# Replacements in a minibinder against a Priestia DUF3231 family protein

The target was a DUF3231 family protein from Priestia.

Target sequence: MIEHYHYVTDVFGKQRPINIIESGHAYFNLNKTFIAKAMILGFSQVSKNQNVRALLEKSLQVKNKHIDVFSSLLTKDNLHLPKSCETEVTNSNIAPFSDRLMLLQTGFFFGIAVTYYNATLIASMRADISAHCEKAALDSLWIYSRIGKDMIDNQWMEKPPQADDRKRLDD

Starting binder: MTLPEEVQILADGAAERTDDEDVIAQARELARRAAESGDPAEQFELLLDNAMLMDDDLDNDTSIEIFALLQEARR

Computed backbone of the complex, before any changes:
Amino acid sequence: MIEHYHYVTDVFGKQRPINIIESGHAYFNLNKTFIAKAMILGFSQVSKNQNVRALLEKSLQVKNKHIDVFSSLLTKDNLHLPKSCETEVTNSNIAPFSDRLMLLQTGFFFGIAVTYYNATLIASMRADISAHCEKAALDSLWIYSRIGKDMIDNQWMEKPPQADDRKRLDD
Amino acid sequence: MTLPEEVQILADGAAERTDDEDVIAQARELARRAAESGDPAEQFELLLDNAMLMDDDLDNDTSIEIFALLQEARR
């Protein structure tokens, strides 16, 4: 109970300055997110399938929310941001990849985001950073799961093989 | 703590922090479905859906309060 009260109060209260472990995570997670956003922006410009485009656009919305969070953590303590790279996306409307490959790559971006947001969560000693990291990891899993379902629905991926449940083989 | 209890914490947190009746109703429906499901994979998907609902429809400060409560409840 006392730890619960102090944890929630720390989210609402004045936060100590970000430490070097937390800022390092925020900085490099943000840089990875900028790269993913630029790639997904390029994919959304050229994708042909309506459901794929909708999912890529949702993916961009999620990346924008995460960029806002981690940028704010750095700028509140007057730390520099990594450079974004959206301006490096050309205006080409000719797809260099299939919709399937663009979704696979987008799925990979969100899969690795789950890992680095959870790493930041574990490394953080500030309650607000931990809450942000969990929210961001769950957002990333949501996109990852939707991509997997869309891939199966388009017959672009088989379901993973399942091990037999030996306790139920005598059915 | 079970996954349906986690989905319920998110729904209760939203109901305490917004007047948007559509958001409250959606959050509670996800919690009801999680409570009725016997499938942990479906329960986890409903947790993800409720988390995304918070991100889409609540501001960041409100959402982070709810997720802080969820983290504390797991301890």

No binding experiments back up what follows; the structures and outcomes alike are computed predictions.

## Step 1: Leu70Val

Leu70, in the binder's fourth helix, only grazed target Glu134. Here's what Leu70Val did to this binder: it lowered predicted affinity. Valine found no stable contact, and the binder shifted, pulling its Phe44 and Leu48 off target Leu141 and its Ala51 off target Leu138. Leu70 may have supported the interface from within the binder.

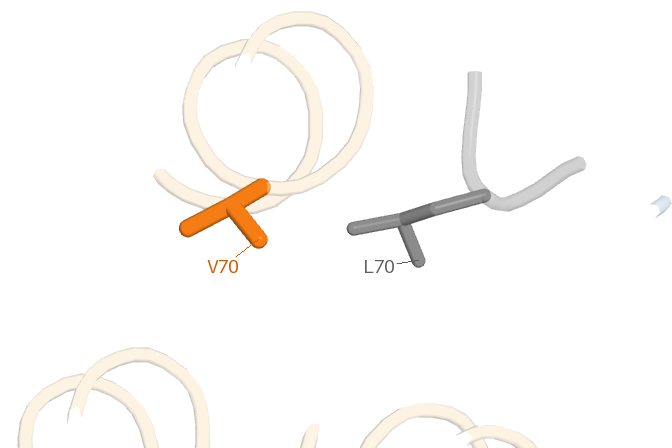
Leu70Val with the old binder laid onto the new pose, the old side chain gray and the new orange; target residues, otherwise blue, are too distant to appear. Each close-up shows one of several predicted models, with close polar atoms joined by dashes; the description keeps to bonds found in a majority of the models.

## Step 2: Phe67Asp

Binder Phe67, in helix 4, rested against target Glu134, Lys135 and Leu138. Introduced into this binder, Phe67Asp was a major setback for predicted binding. The complex could no longer be modelled reliably. Aspartate probably removed useful hydrophobic surface while bringing a negative charge close to target Glu134.

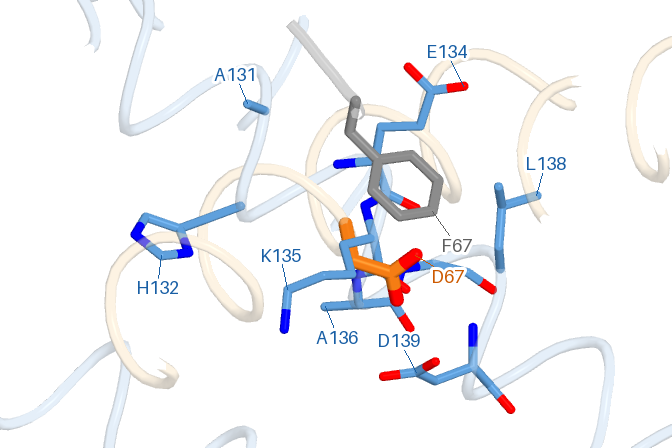
Phe67Asp laid onto the earlier pose, near target Glu134, Lys135 and Leu138.

## Step 3: Met52Ala

From helix 3, binder Met52 reached target Lys58, Asp139 and Trp142. Computed binding with Met52Ala worsened sharply. Alanine kept only the tryptophan contact, suggesting that a methyl group was too short to span this patch.

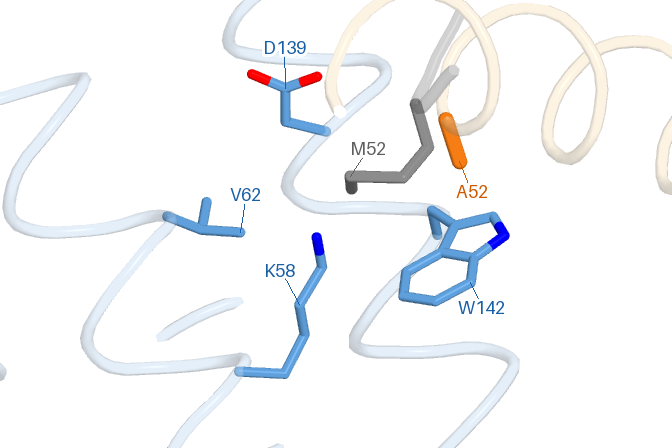
Met52Ala with target Lys58, Val62, Asp139 and Trp142.

## Step 4: Arg75Phe

Arg75, at the binder's C-terminus, lay against target Tyr7. The Arg75Phe change decreased the binder's expected affinity for the target. Phenylalanine found no lasting partner, while binder Phe67 lost target Glu134 and binder Glu72 lost target His4. Pairing aromatic rings can look attractive, but arginine's flexible reach may have suited this chain end better.

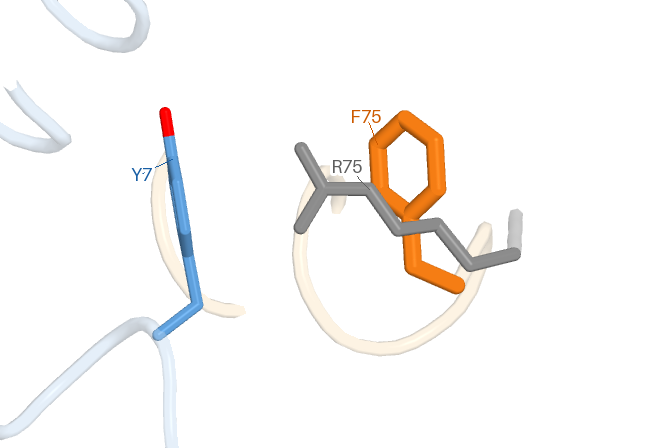
Arg75Phe with target Tyr7.

## Step 5: Leu48Tyr

Binder Leu48, in helix 3, nestled among target Leu138, Leu141 and Trp142. With Leu48Tyr in place, the binder was predicted to fall far short of the running best. Tyrosine hydrogen-bonded to the side chain and backbone of target Asp139, but the pose moved, and both it and binder Phe44 lost target Leu141. The polar contacts apparently could not repay the cost of fitting a larger ring into this hydrophobic patch.

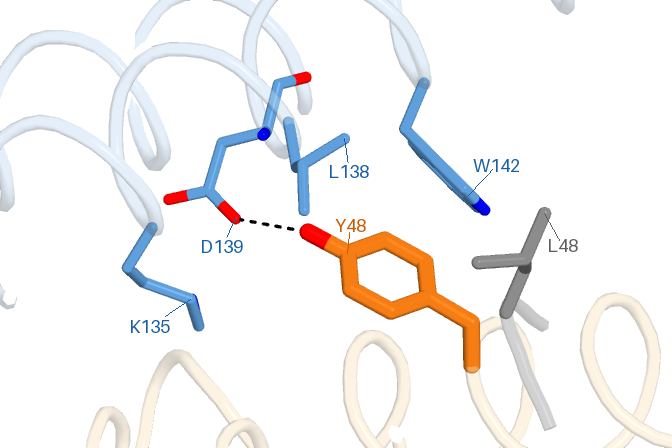
Leu48Tyr with target Leu138, Asp139 and Trp142, the old binder laid onto the new pose.

## Step 6: Leu48Val/Glu72Asn

This step changed Leu48 again, together with binder Glu72, which touched target His4 and Tyr7 from helix 4. Here's what Leu48Val/Glu72Asn did: it greatly lowered modelled affinity. In a shifted pose, valine reached only target Trp142 and asparagine had no consistent partner. Both shorter side chains gave up contacts, so either could have been responsible.

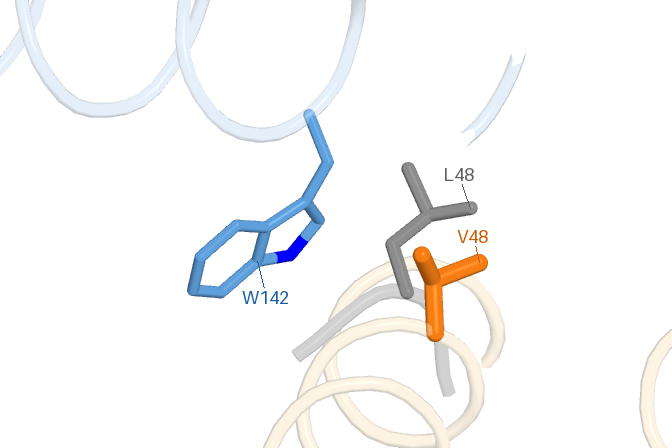
Leu48Val with target Trp142, the old binder laid onto the new pose.

## Step 7: Ile64Asn

Binder Ile64, in helix 4, sat against target Ala131 and His132. Ile64Asn was a severe setback for predicted binding. No dependable pose emerged, so the reason is a guess: a polar amide may have been costly to bury where a nonpolar side chain had been.

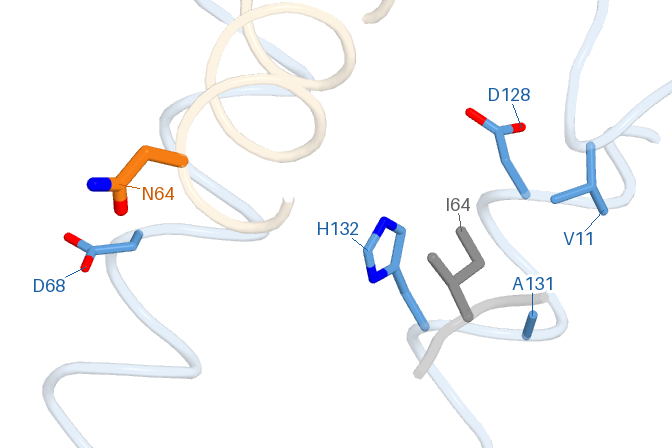
Ile64Asn laid onto the earlier pose, near target Val11, Ala131 and His132.

## Step 8: Asn60Asp

Early in helix 4, binder Asn60 just brushed target Val69. Predicted binding with Asn60Asp held about level, and the replacement was not kept. Aspartate made no persistent contact, and nearby packing reshuffled, with binder Ala68 moving from target Val11 to Phe12. The position seemed to contribute little in this design.

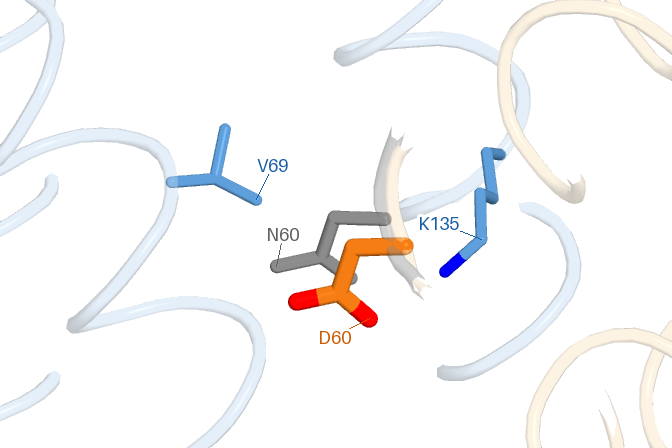
Asn60Asp with target Val69 and Lys135.

## Step 9: Glu72Asn

Binder Glu72, the neighbour of target His4 and Tyr7, was now replaced alone. The Glu72Asn change steeply decreased computed affinity. Asparagine touched target Tyr5 instead, and binder Ser63 came away from target Lys135. Lost reach, lost charge or asparagine's weaker taste for helices could each have mattered. This also meant that the drop in step 6 could not be pinned on Leu48Val.

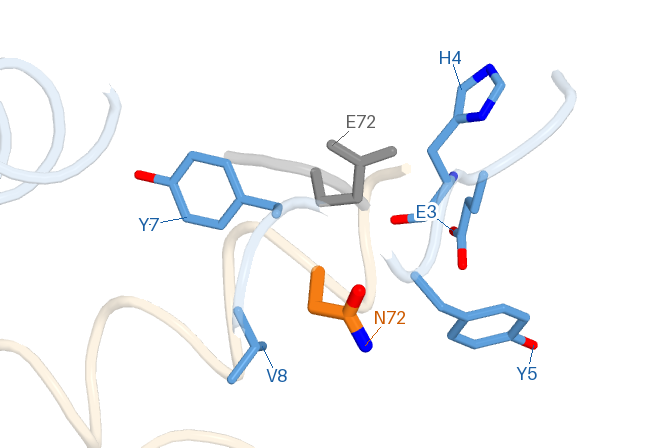
Glu72Asn with target His4, Tyr5 and Tyr7.

## Step 10: Asp49Phe

Binder Asp49, in helix 3, hydrogen-bonded to target Trp142. With Asp49Phe in place, the binder was expected to underperform the running best by a wide margin. Its placement on the target became uncertain. Phenylalanine cannot replace a carboxylate as acceptor for the indole NH, and its bulk may have added to the problem.

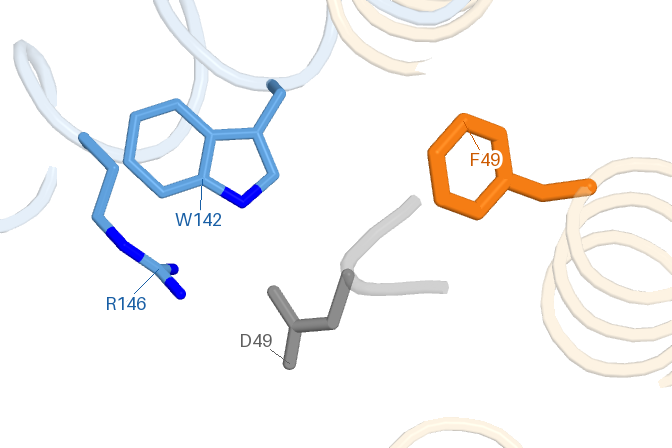
Asp49Phe laid onto the earlier pose, near target Trp142 and Arg146.

## Step 11: Phe44Leu

Binder Phe44, also in helix 3, leaned on target Leu141. Here's what Phe44Leu did to this binder: it lowered predicted affinity drastically. There was no trustworthy pose to inspect. Since leucine is also hydrophobic, the ring's size or shape probably mattered, either at the interface or within the binder's fold.

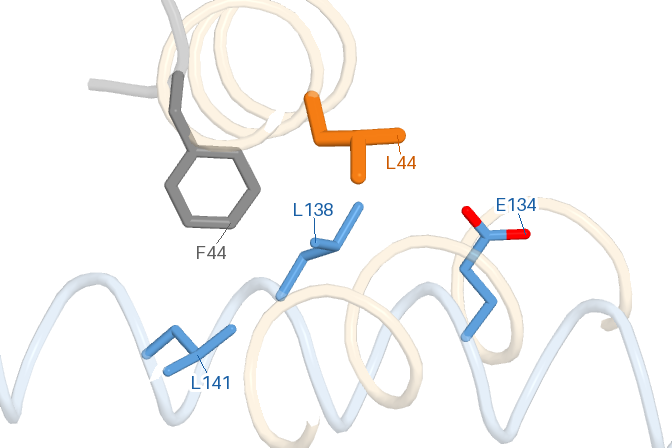
Phe44Leu laid onto the earlier pose, near target Glu134, Leu138 and Leu141.

## Step 12: Asp57Asn

Binder Asp57, at the end of helix 3, had no regular contact with the target. Introduced into this binder, Asp57Asn was an improvement for predicted binding, and the variant succeeded the starting design as the running best. Asparagine did not engage the target either, while binder Gln71 lost its hydrogen bond to target Glu134 and binder Glu72 left target His4. The contacts did not explain the gain, though removing a charge from an aspartate-rich stretch might have eased repulsion within the binder.

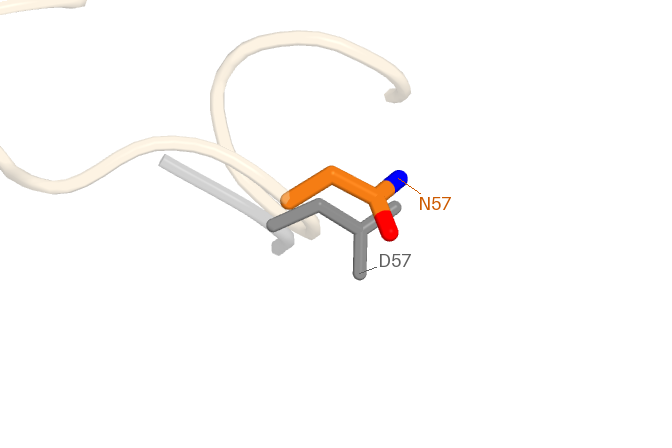
Asp57Asn, with no target residue near enough to draw.

## Step 13: Ile64Leu

In the new running best, binder Ile64 touched target Val11, Ala131 and His132. Modelled binding with Ile64Leu worsened. Leucine kept those partners and added target Phe12, but binder Phe67 slipped off target Glu134, and binder Gln71 moved its packing from target Ser130 to Ala131. Leucine's different shape may have unsettled helix 4 despite the extra local contact.

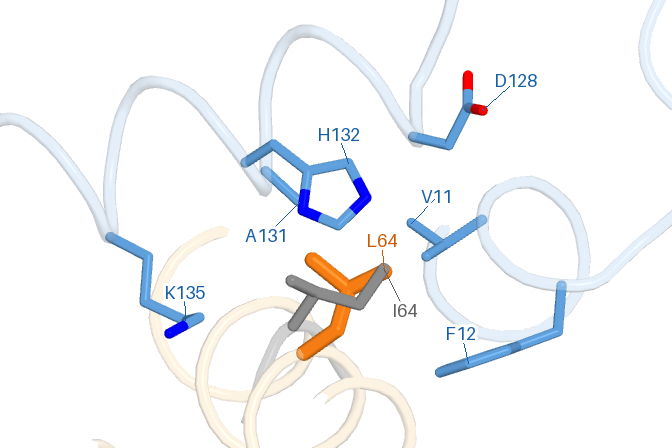
Ile64Leu with target Val11, Phe12, Ala131 and His132.

## Step 14: Leu69Glu

Binder Leu69, in helix 4, made only glancing contact with target Val8. The Leu69Glu change did not appreciably alter expected affinity and was not carried forward. Glutamate skimmed target His4, and binder Gln71 regained its hydrogen bond to target Glu134. The position was probably exposed enough to tolerate a charge.

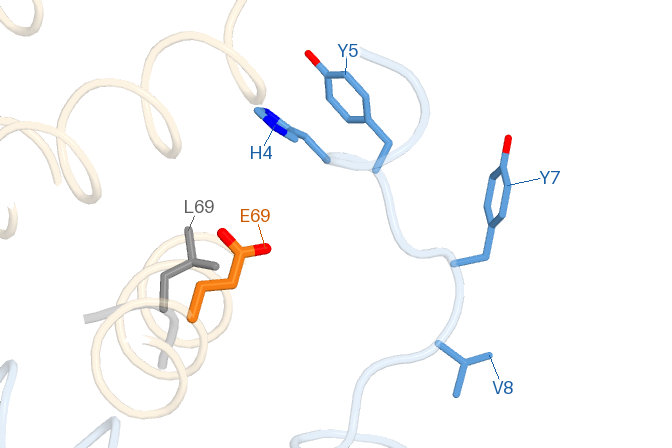
Leu69Glu with target His4, Tyr5, Tyr7 and Val8.

## Step 15: Leu48Phe/Leu69Phe

Binder Leu48 still contacted target Leu138, Leu141 and Trp142, while binder Leu69 lay at the edge of target Val8. With Leu48Phe/Leu69Phe in place, the binder was predicted to trail far behind the running best. Phe69 met target His4, but Phe48 missed target Leu141, as tyrosine had. That resemblance made position 48 the likelier cause, although neither replacement was tested alone.

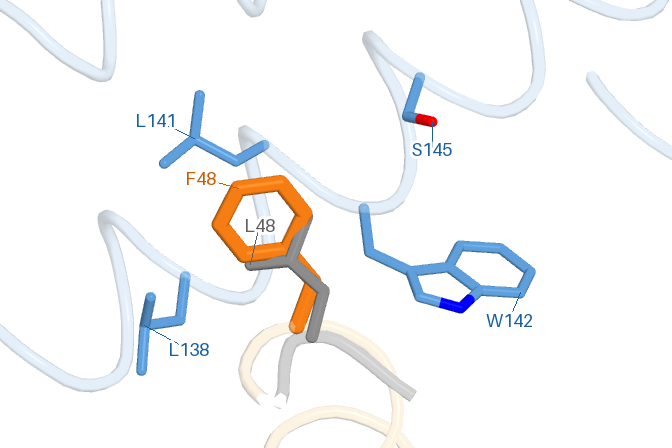
Leu48Phe with target Leu138, Leu141, Trp142 and Ser145.

## Step 16: Met52Gln

Binder Met52 still bridged target Lys58, Asp139 and Trp142. Here's what Met52Gln did: it cut computed affinity heavily. Glutamine kept target Lys58 and Trp142 but lost Asp139, and binder Ala51, Asp55 and Ser63 also gave up packing contacts. Taken with the alanine result, this suggested that the site needed both length and nonpolar character.

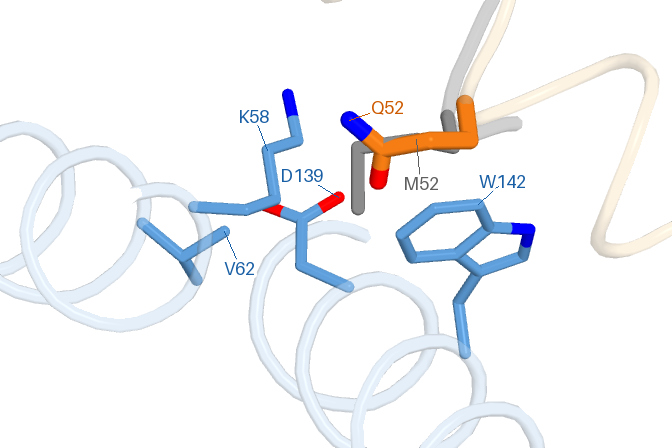
Met52Gln with target Lys58, Val62, Asp139 and Trp142.

## Step 17: Phe67Ile

Binder Phe67 lay across target Glu134, Lys135 and Leu138. Phe67Ile was an improvement for modelled binding and joined Asp57Asn in the running best. Isoleucine kept target Glu134 and Lys135 and traded Leu138 for Ala131. Binder Ile64 picked up target Lys135, binder Ala68 reached target Val8, and binder Gln71 again hydrogen-bonded to target Glu134. A smaller side chain that stayed hydrophobic, unlike aspartate, may have let helix 4 settle more snugly.

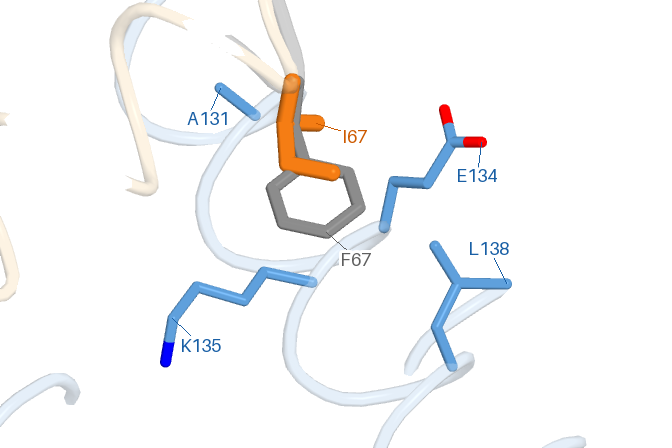
Phe67Ile with target Ala131, Glu134, Lys135 and Leu138.

## Step 18: Ala14Val/Ile64Ala

Binder Ala14, in helix 1, had no sustained target contact, whereas binder Ile64 now touched target Ala131, His132 and Lys135. Predicted binding with Ala14Val/Ile64Ala improved, and both replacements were kept. Val14 stayed out of the interface, and Ala64 sat against target Phe12, Ala131 and His132. Binder Ala51 and Met54 gained target Lys135 and binder Met52 gained target Val62, while the salt bridge from binder Asp55 to target Lys65 and packing on target Tyr7 and Val8 were lost. Alanine may have allowed a closer fit, or valine may have firmed up the fold; their effects could not be separated.

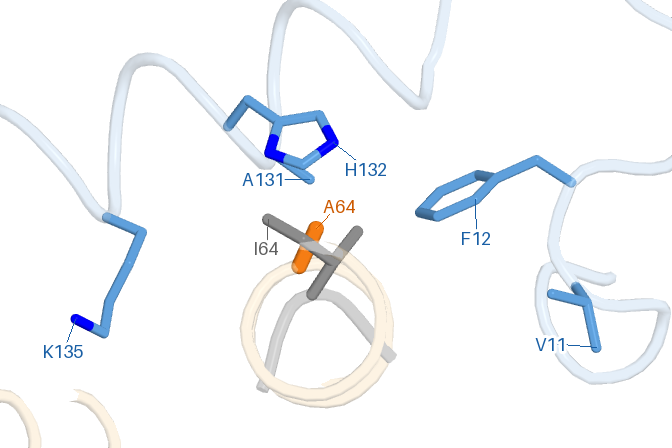
Ile64Ala with target Val11, Phe12, Ala131, His132 and Lys135.

## The final design: Ala14Val/Asp57Asn/Ile64Ala/Phe67Ile

This was the best design overall, predicted to bind far better than the start.

Final binder: MTLPEEVQILADGVAERTDDEDVIAQARELARRAAESGDPAEQFELLLDNAMLMDDNLDNDTSAEIIALLQEARR

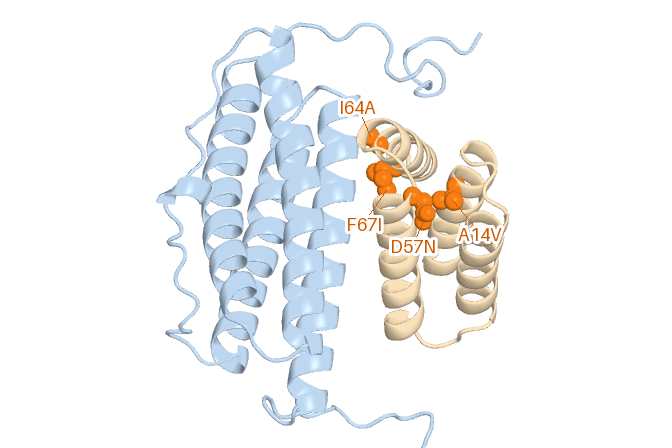
The final complex, with the target pale blue, the binder pale orange and the side chains changed by Ala14Val/Asp57Asn/Ile64Ala/Phe67Ile as orange spheres.

## What this target wants from a binder

The predictions favored an interface carried by binder helices 3 and 4. Helix 3 was particular about its side chains: phenylalanine at 44 against target Leu141, leucine at 48 among target Leu138, Leu141 and Trp142, a hydrogen-bond acceptor at 49 for that tryptophan, and a long, nonpolar methionine at 52. Around them, binder Glu45, Asp55 and Asp56 formed modelled salt bridges with target Lys149, Lys135 and Lys58, respectively, though these positions were never varied.

On helix 4, the predictions favored compact nonpolar side chains near target Ala131: isoleucine at 67 and, when paired with binder Val14, alanine at 64. Binder Gln71 and Arg74 supplied polar partners for target Glu134. Binder positions 60 and 69 tolerated acids when tested, although Asn60 contacted target Lys65, Asp68 and Val69 in the final complex and may be less free there. Off the interface, neutral asparagine was preferred to aspartate at binder position 57.

The predictions argued against aromatic rings at binder position 48, phenylalanine at 49, leucine at 44 or 64, alanine at 52, and polar or charged replacements at 52, 64 and 67. They also favored keeping binder Leu70, Glu72 and Arg75, which looked peripheral yet each cost predicted affinity when replaced.